# Design review: a nanobody against a clostridial amidase

The starting design was a nanobody modelled against an N-acetylmuramoyl-L-alanine amidase from Clostridia. Its CDR1 lay along a target strand, CDR2 rested on a neighbouring helix, and CDR3 reached both.

Target sequence: MKRLYPRYIVIHHTAGFDVSALTINRYHAERGFGITISSPRPLVAEYVRRGFKQVAGGVIVSIGYHYLIRADGTIEKGRPEFSQGAHCKAQNMNFRSIGVALTGNFDSRDNPRGAKGHMVPTSEQMAALRELVFYLMEVYQISSDQVIGHKSVKNAATSCPGNRFEFKV

Starting nanobody: QLQLVESGGGLVQAGGSMRLSCAASGFYFVYSYGWHRQAPGKQRELVAKIYARSTYYDDSVKGRFTISRDNTKNTVYLQMNSLKVEDTAVYYCAALVRKNGGYTEYWGQGTQVTVSS

The two are predicted to dock like this:
Amino acid sequence: MKRLYPRYIVIHHTAGFDVSALTINRYHAERGFGITISSPRPLVAEYVRRGFKQVAGGVIVSIGYHYLIRADGTIEKGRPEFSQGAHCKAQNMNFRSIGVALTGNFDSRDNPRGAKGHMVPTSEQMAALRELVFYLMEVYQISSDQVIGHKSVKNAATSCPGNRFEFKV
Amino acid sequence: QLQLVESGGGLVQAGGSMRLSCAASGFYFVYSYGWHRQAPGKQRELVAKIYARSTYYDDSVKGRFTISRDNTKNTVYLQMNSLKVEDTAVYYCAALVRKNGGYTEYWGQGTQVTVSS
Repeated sequence: MKRLYPRYIVIHHTAGFDVSALTINRYHAERGFGITISSPRPLVAEYVRRGFKQVAGGVIVSIGYHYLIRADGTIEKGRPEFSQGAHCKAQNMNFRSIGVALTGNFDSRDNPRGAKGHMVPTSEQMAALRELVFYLMEVYQISSDQVIGHKSVKNAATSCPGNRFEFKV
Repeated sequence: QLQLVESGGGLVQAGGSMRLSCAASGFYFVYSYGWHRQAPGKQRELVAKIYARSTYYDDSVKGRFTISRDNTKNTVYLQMNSLKVEDTAVYYCAALVRKNGGYTEYWGQGTQVTVSS
């Protein structure tokens, strides 16, 4: 799967409970986001050891985000960075960005009482997000104006990452 | 869990070169990698560290050693040139991971580098 050089970091919430990248991968498989990763062989082997679905000559990776930030601030790897994402179709962001998602549901309309996950990003999640964003900005020479929430992508038509989420570089 | 596996160590003559590799396995993002070494009877010391594109080298190895990382393989390397007998040590890979509300440092088991005159 070809990728373009990432020009953006797009921030999401998962809109759900605090679960692992492997669990999100199962949810996204049901939405048809799977791609087959066949190389390099050590990477394929790593995904298989993590419980991703092995197929002839490779592994299926369905999680659409490149990174997942757990409620305790743990940063888990998702879709390989060299692959196109499955997190934002608008403005070709799947080809032009790194997708970073926080577990939780930060939309006050969809999650007014916390029945769909923690309602506000944890302090651990925000610290981890800042550190990961600064790392990715340095690696890819992405400017602060190119670090945006999903809903701020033109024509994205989403409330993600929710109105209780606020982040500036 | 994160596991770090070093390779590439061994015996080399002074003036020679050697490349160490450290492969990280696991699903955590590795924030930075470091190479440390411990000579007999001495304390473990930082040799080189890499964060994104930024590198650090101890003065004793600057200009001779190069740290690099390949994120597609989750691997960090230490290229060691112009080796000296004083470089003889066990070399350890370290990885700093954002986990549990802070940083957790993982260590490999080490690989022996012996430089003979």

All structures and effects on binding described here were computed predictions, not measurements. Residues are numbered sequentially along each chain, not by an antibody scheme.

Binder F27 and F29 made backbone hydrogen bonds to target K77 and I75, and the F29 ring sat among target Y67, I75, L132 and Y135. CDR2 covered target Y135, E138, V139 and Q141, while R98 in CDR3 formed a salt bridge with target E131. Each step mutated the template, meaning the best design so far.

## Step 1: G26P, F29N and Y51F

Besides the F29 ring, this step replaced binder G26, whose backbone bonded to target E46, and Y51, which leaned on target Y135. Predicted affinity fell sharply, and the starting design remained the template. The variant could not be placed reliably. A polar asparagine probably suited the hydrophobic pocket poorly, although proline could also have distorted CDR1.

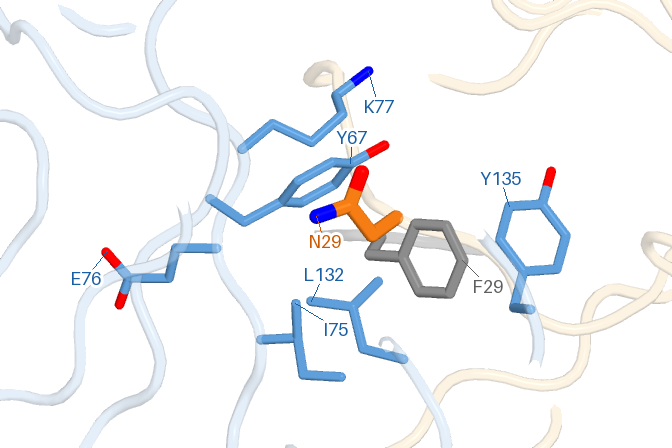
F29N among target Y67, I75, L132 and Y135, with the old side chain gray, the new one orange and target residues blue. Each close-up shows one of several predicted models, with close polar atoms joined by dashes; some don't hold up in repeat predictions, and the text doesn't count them.

## Step 2: F29S and Y51T

Two binder aromatics that touched target Y135 became small polar residues. The variant was far less likely to bind, by the model, and was dropped. No dependable pose emerged. Lost hydrophobic packing was a plausible cause, but the two mutations could not be judged separately.

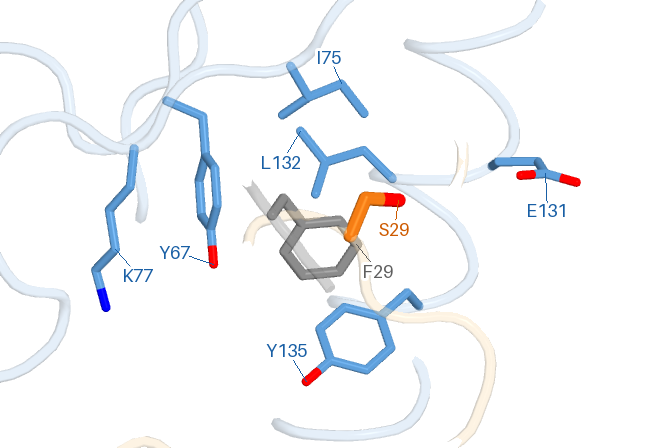
F29S with target Y67, I75, L132 and Y135.

## Step 3: Y28F, F29M and A52Y

Binder Y28 had rested on target T74, F29 in its pocket, and A52 against target Y135 and E138. Computed binding went down steeply, leaving the template unchanged. The binder's position was again uncertain. Methionine may have been a poor substitute for a flat ring, or tyrosine too bulky at position 52.

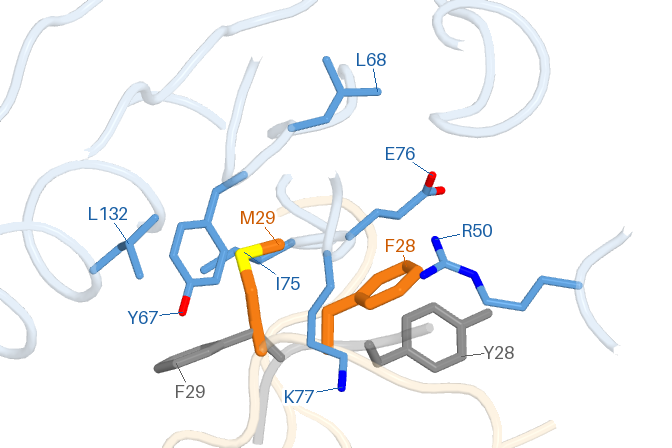
F29M and Y28F near target Y67, I75, K77 and L132.

## Step 4: F27H and S54R

Binder F27 had lain against target R50 and E76, and binder S54 had hydrogen-bonded to target E138. Predicted affinity rose, and both mutations entered the template.

H27 kept the old ring's contacts and backbone bond, while R54 formed a salt bridge with E138. Elsewhere, binder G26 gained a bond to target K77, and binder Y31 met target E131. The new charge pair was the likeliest contributor, though histidine may also have suited its charged neighbours.

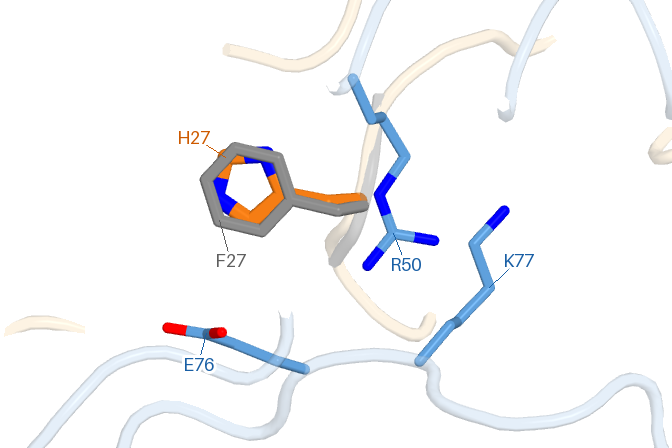
F27H beside target R50, E76 and K77.

## Step 5: G26H, R98H and K99S

The backbone of binder G26 had bonded to target E46 and K77. In CDR3, R98 had contacted target I75, A128 and E131, and K99 had touched target T74. The combination was predicted to diminish binding and was not kept.

H26 reached target L43 but lost the K77 bond, H98 gave up the salt bridge while bonding to the target G73 backbone, and S99 stayed on T74. Either lost polar interaction could have mattered.

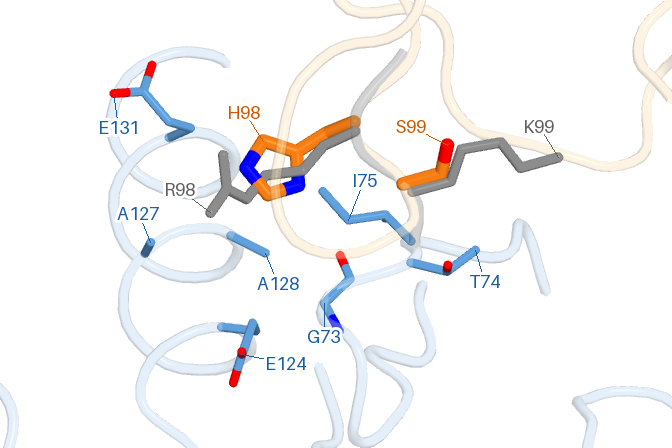
R98H and K99S with target G73, T74, I75, A128 and E131.

## Step 6: G26R, G101S and Y103K

Binder G26 was changed again, together with G101, which paired with the backbone of target D72, and Y103, which hydrogen-bonded to target E131. These mutations were expected to hurt, so the template stood.

R26 only grazed target E46, S101 traded its bond for contact with target E124, and K103 touched E131 without a salt bridge. The glycines may have allowed backbone geometry that added positive charge could not make up for.

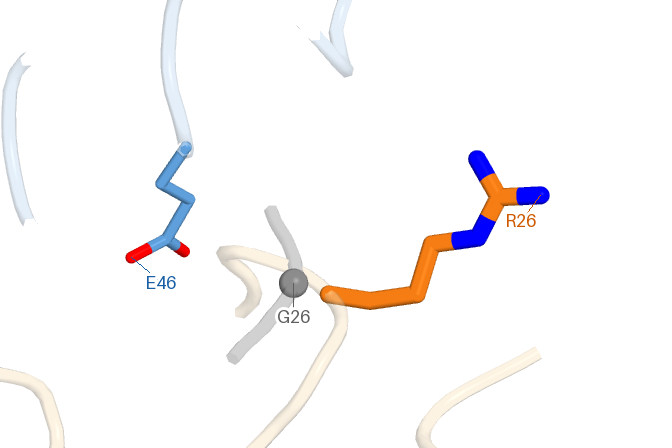
G26R next to target E46.

## Step 7: Y28D and R98H

This step removed the binder's Y28 ring from target T74 and its R98 charge from target E131. Computed binding was essentially unchanged, and the template was retained.

D28 made only glancing contact, while H98 touched target A128 and bonded to the G73 backbone. Unless the mutations offset each other, neither the ring nor the salt bridge was essential. That cast suspicion on G26H or K99S in step 5.

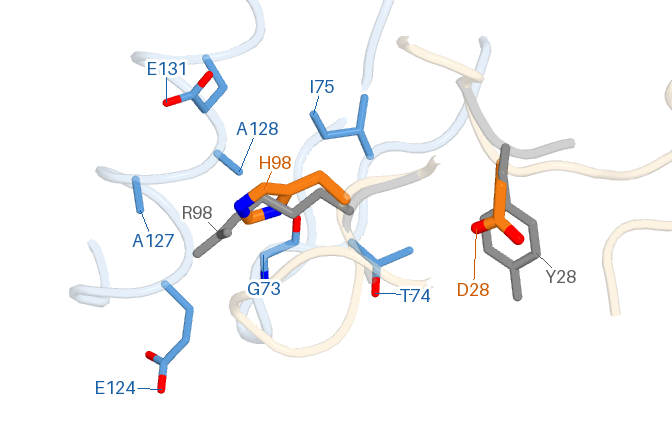
R98H and Y28D with target G73, T74, A128 and E131.

## Step 8: Y31D, Y51T and A52R

In the template, binder Y31 contacted target I75, E131, L132 and Y135, with binder Y51 and A52 also against Y135. Predicted affinity fell a long way, and the variant was discarded.

With no trustworthy pose, contacts could not explain the result. Aspartate near target E131, the loss of two rings, and crowding at position 52 were all possible causes.

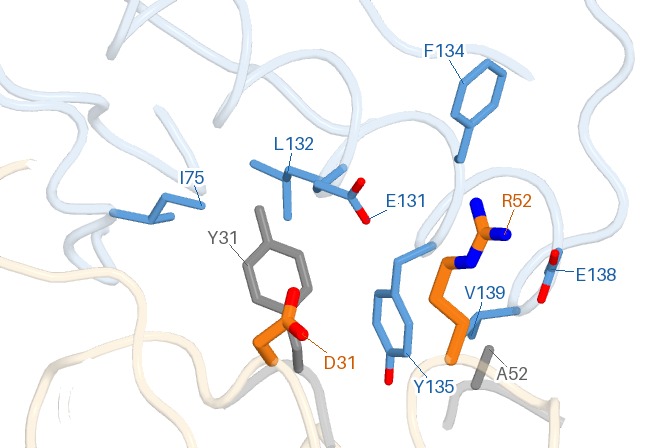
A52R and Y31D near target E131, L132, Y135 and E138.

## Step 9: A52G and R54E

Binder A52 had nestled against target Y135 and E138, and binder R54 had paired with the E138 charge. The model made this variant much less likely to bind, and it was set aside.

G52 scarcely reached the helix, and E54 put one carboxylate beside another. Repulsion would fit the gain seen with arginine in step 4, although losing alanine's methyl group may have added to the cost.

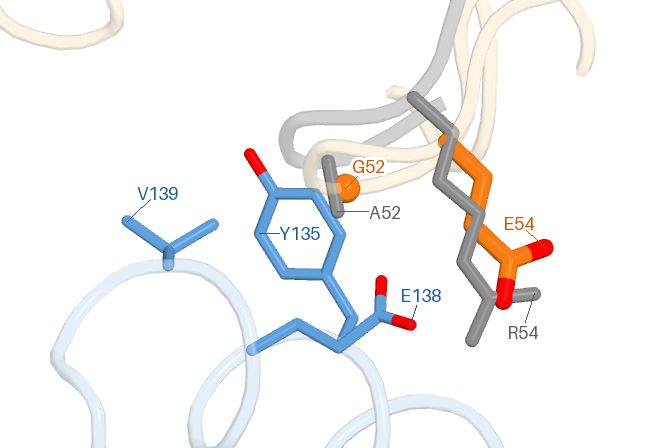
A52G and R54E facing target Y135, E138 and V139.

## Step 10: Y31L, S32Y and Y51F

Binder Y31 had spanned target I75 and the helix, bonding to the L132 backbone. Binder S32 had no stable partner, and Y51 lay on target Y135. Computed binding went up, and all three mutations were carried forward.

L31 touched target E131, Y32 made no lasting contact, and F51 stayed on Y135, while binder R98 gained target A127. These contacts did not clearly explain the improvement. The result did suggest that Y51F had not been the main problem in step 1.

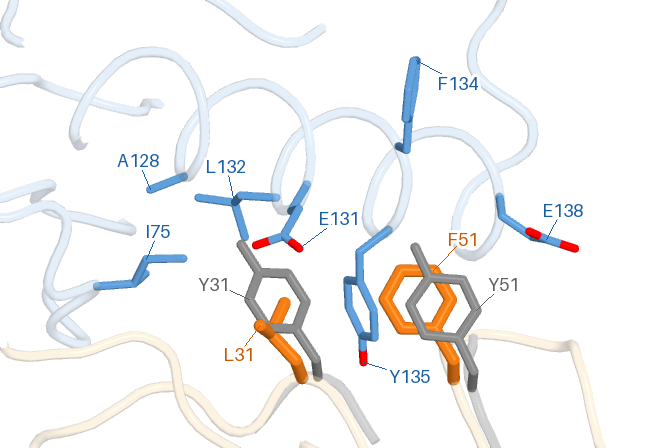
Y31L and Y51F with target I75, E131, L132 and Y135.

## Step 11: G26W and R98Y

Large aromatics replaced binder G26, which bonded to target K77, and R98, which engaged target I75, A127, A128 and E131. The pair was predicted to diminish binding greatly and was not adopted.

W26 lay on target L43 and E46 without the backbone bond. Y98 touched target G73 and A128, losing both the salt bridge and the I75 backbone bond. Aromatic surface apparently did not repay those losses.

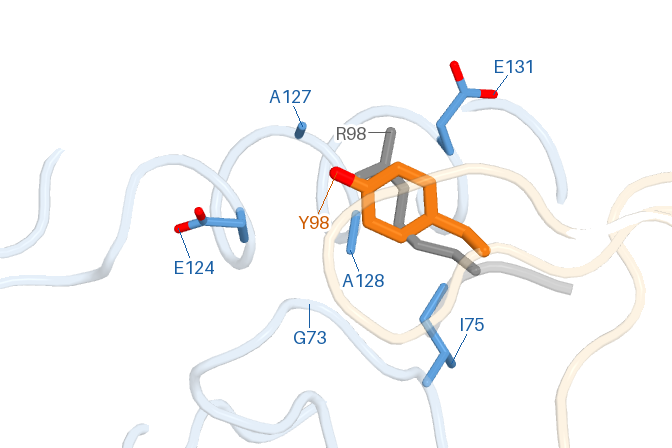
R98Y near target G73, I75, A128 and E131.

## Step 12: H27L, L31I and R98Y

Binder H27 had touched target R50 and paired with the K77 backbone, while binder L31 and R98 both met target E131. Predicted affinity fell heavily, and the template stayed.

L27 had no stable contact, I31 moved to target Y135 and E138, and Y98 moved to target R130 and F134. Framework bonds to Y135 also vanished. The whole binder seemed to have shifted away from the strand, for which no single mutation could be blamed.

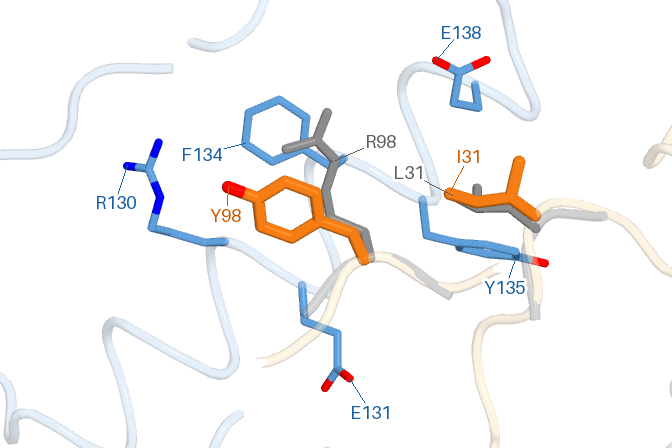
R98Y and L31I with target R130, F134, Y135 and E138, the old binder overlaid on the new pose.

## Step 13: A52M and R53G

Binder A52 had sat against the helix, where its neighbour R53 bonded to the backbones of target E138 and V139. The mutations were expected to hurt badly, and neither was kept.

Both new residues merely brushed the target, binder F51 left target Y135, and binder R54 lost its salt bridge. Methionine may have pushed CDR2 outward, or removing arginine may have released an anchor.

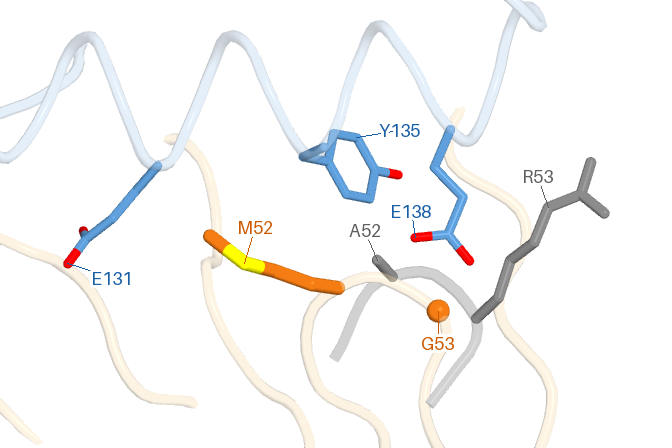
A52M and R53G with target E131, Y135 and E138, the old binder overlaid on the new pose.

## Step 14: Y28T and K99S

Binder Y28 and K99 had both rested on target T74. Shortening them was predicted to boost binding, and the variant became the template.

T28 and S99 hardly touched the target, and CDR3 lost backbone bonds to target T74 and I75. However, binder F29 gained target K77, and binder Y32 and F51 reached target E131, the former through a hydrogen bond. Smaller side chains may have let the neighbouring residues settle more closely.

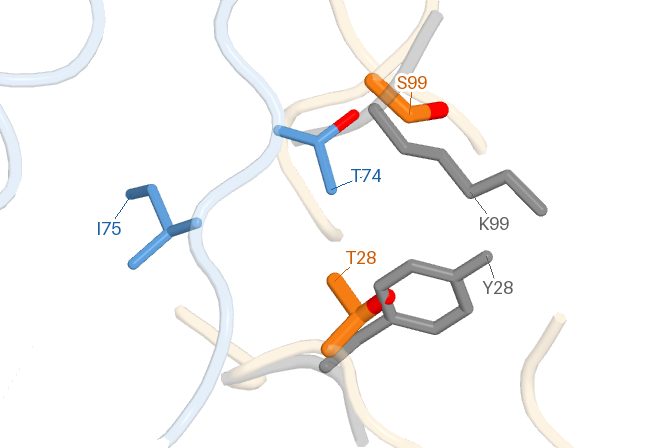
Y28T and K99S beside target T74 and I75.

## Step 15: F29W and F51L

Binder F29 had filled the pocket between strand and helix, and F51 had covered target E131 and Y135. Computed binding went far down, so both phenylalanines stayed.

W29 kept most pocket contacts and its backbone bond, but L51 lost both partners, and binder L31 and Y32 lost target E131. The larger indole may have lifted nearby residues off the helix, or leucine may have covered it less well than a ring.

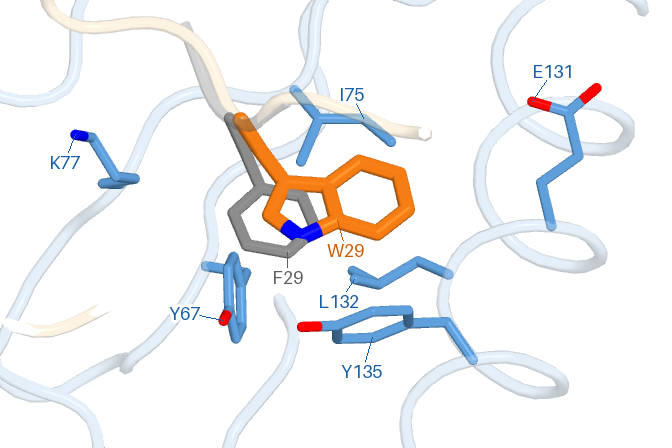
F29W among target Y67, I75, L132 and Y135.

## Step 16: N100T and Y103I

Binder N100 had made a backbone hydrogen bond with target D72, and Y103 had both touched and bonded to target E131. Predicted affinity fell, and the template was kept.

T100 still bonded to D72, but binder G101 no longer did, and I103 had no stable contact. A looser hold by CDR3 was the likely reason.

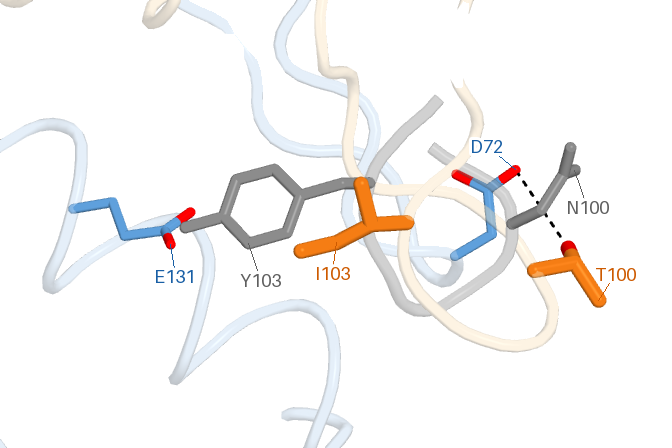
N100T and Y103I with target D72 and E131.

## The combined design: F27H, Y28T, Y31L, S32Y, Y51F, S54R and K99S

The best design came from step 14 and included the mutations of steps 4 and 10. By the model, it was far more likely to bind than the start, and its interface was predicted with confidence.

Final nanobody: QLQLVESGGGLVQAGGSMRLSCAASGHTFVLYYGWHRQAPGKQRELVAKIFARRTYYDDSVKGRFTISRDNTKNTVYLQMNSLKVEDTAVYYCAALVRSNGGYTEYWGQGTQVTVSS

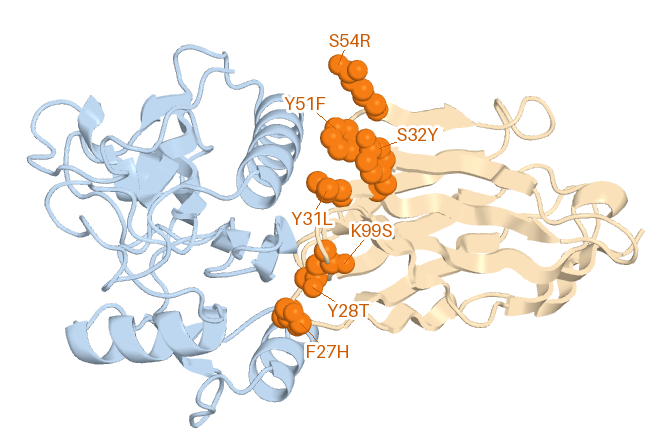
The final complex, with the target pale blue, the binder pale orange and side chains that differ from the start as orange spheres.

## What this target wants from a binder

The predictions favored a binder that paired with the target backbone at I75 and K77 and placed F29 among target Y67, I75, L132 and Y135. In CDR2, they favored an aromatic at 51 and alanine at 52 against target Y135, with arginines at 53 and 54 for the helix backbone and the E138 charge. Target E131 was best surrounded by binder L31, Y32, R98 and Y103, although histidine at 98 was tolerated in one pairing. Binder histidine at 27, small polar residues at 28 and 99, and glycines at 26 and 101 completed the preferred pattern.

Since every step changed several residues, advice on single positions remains inference. The predictions argued against replacing binder G26, F29 or A52, putting tyrosine at 98, or removing the rings at 51 and 103. They also disfavored acidic residues at binder positions 31 and 54, which faced the target's glutamates.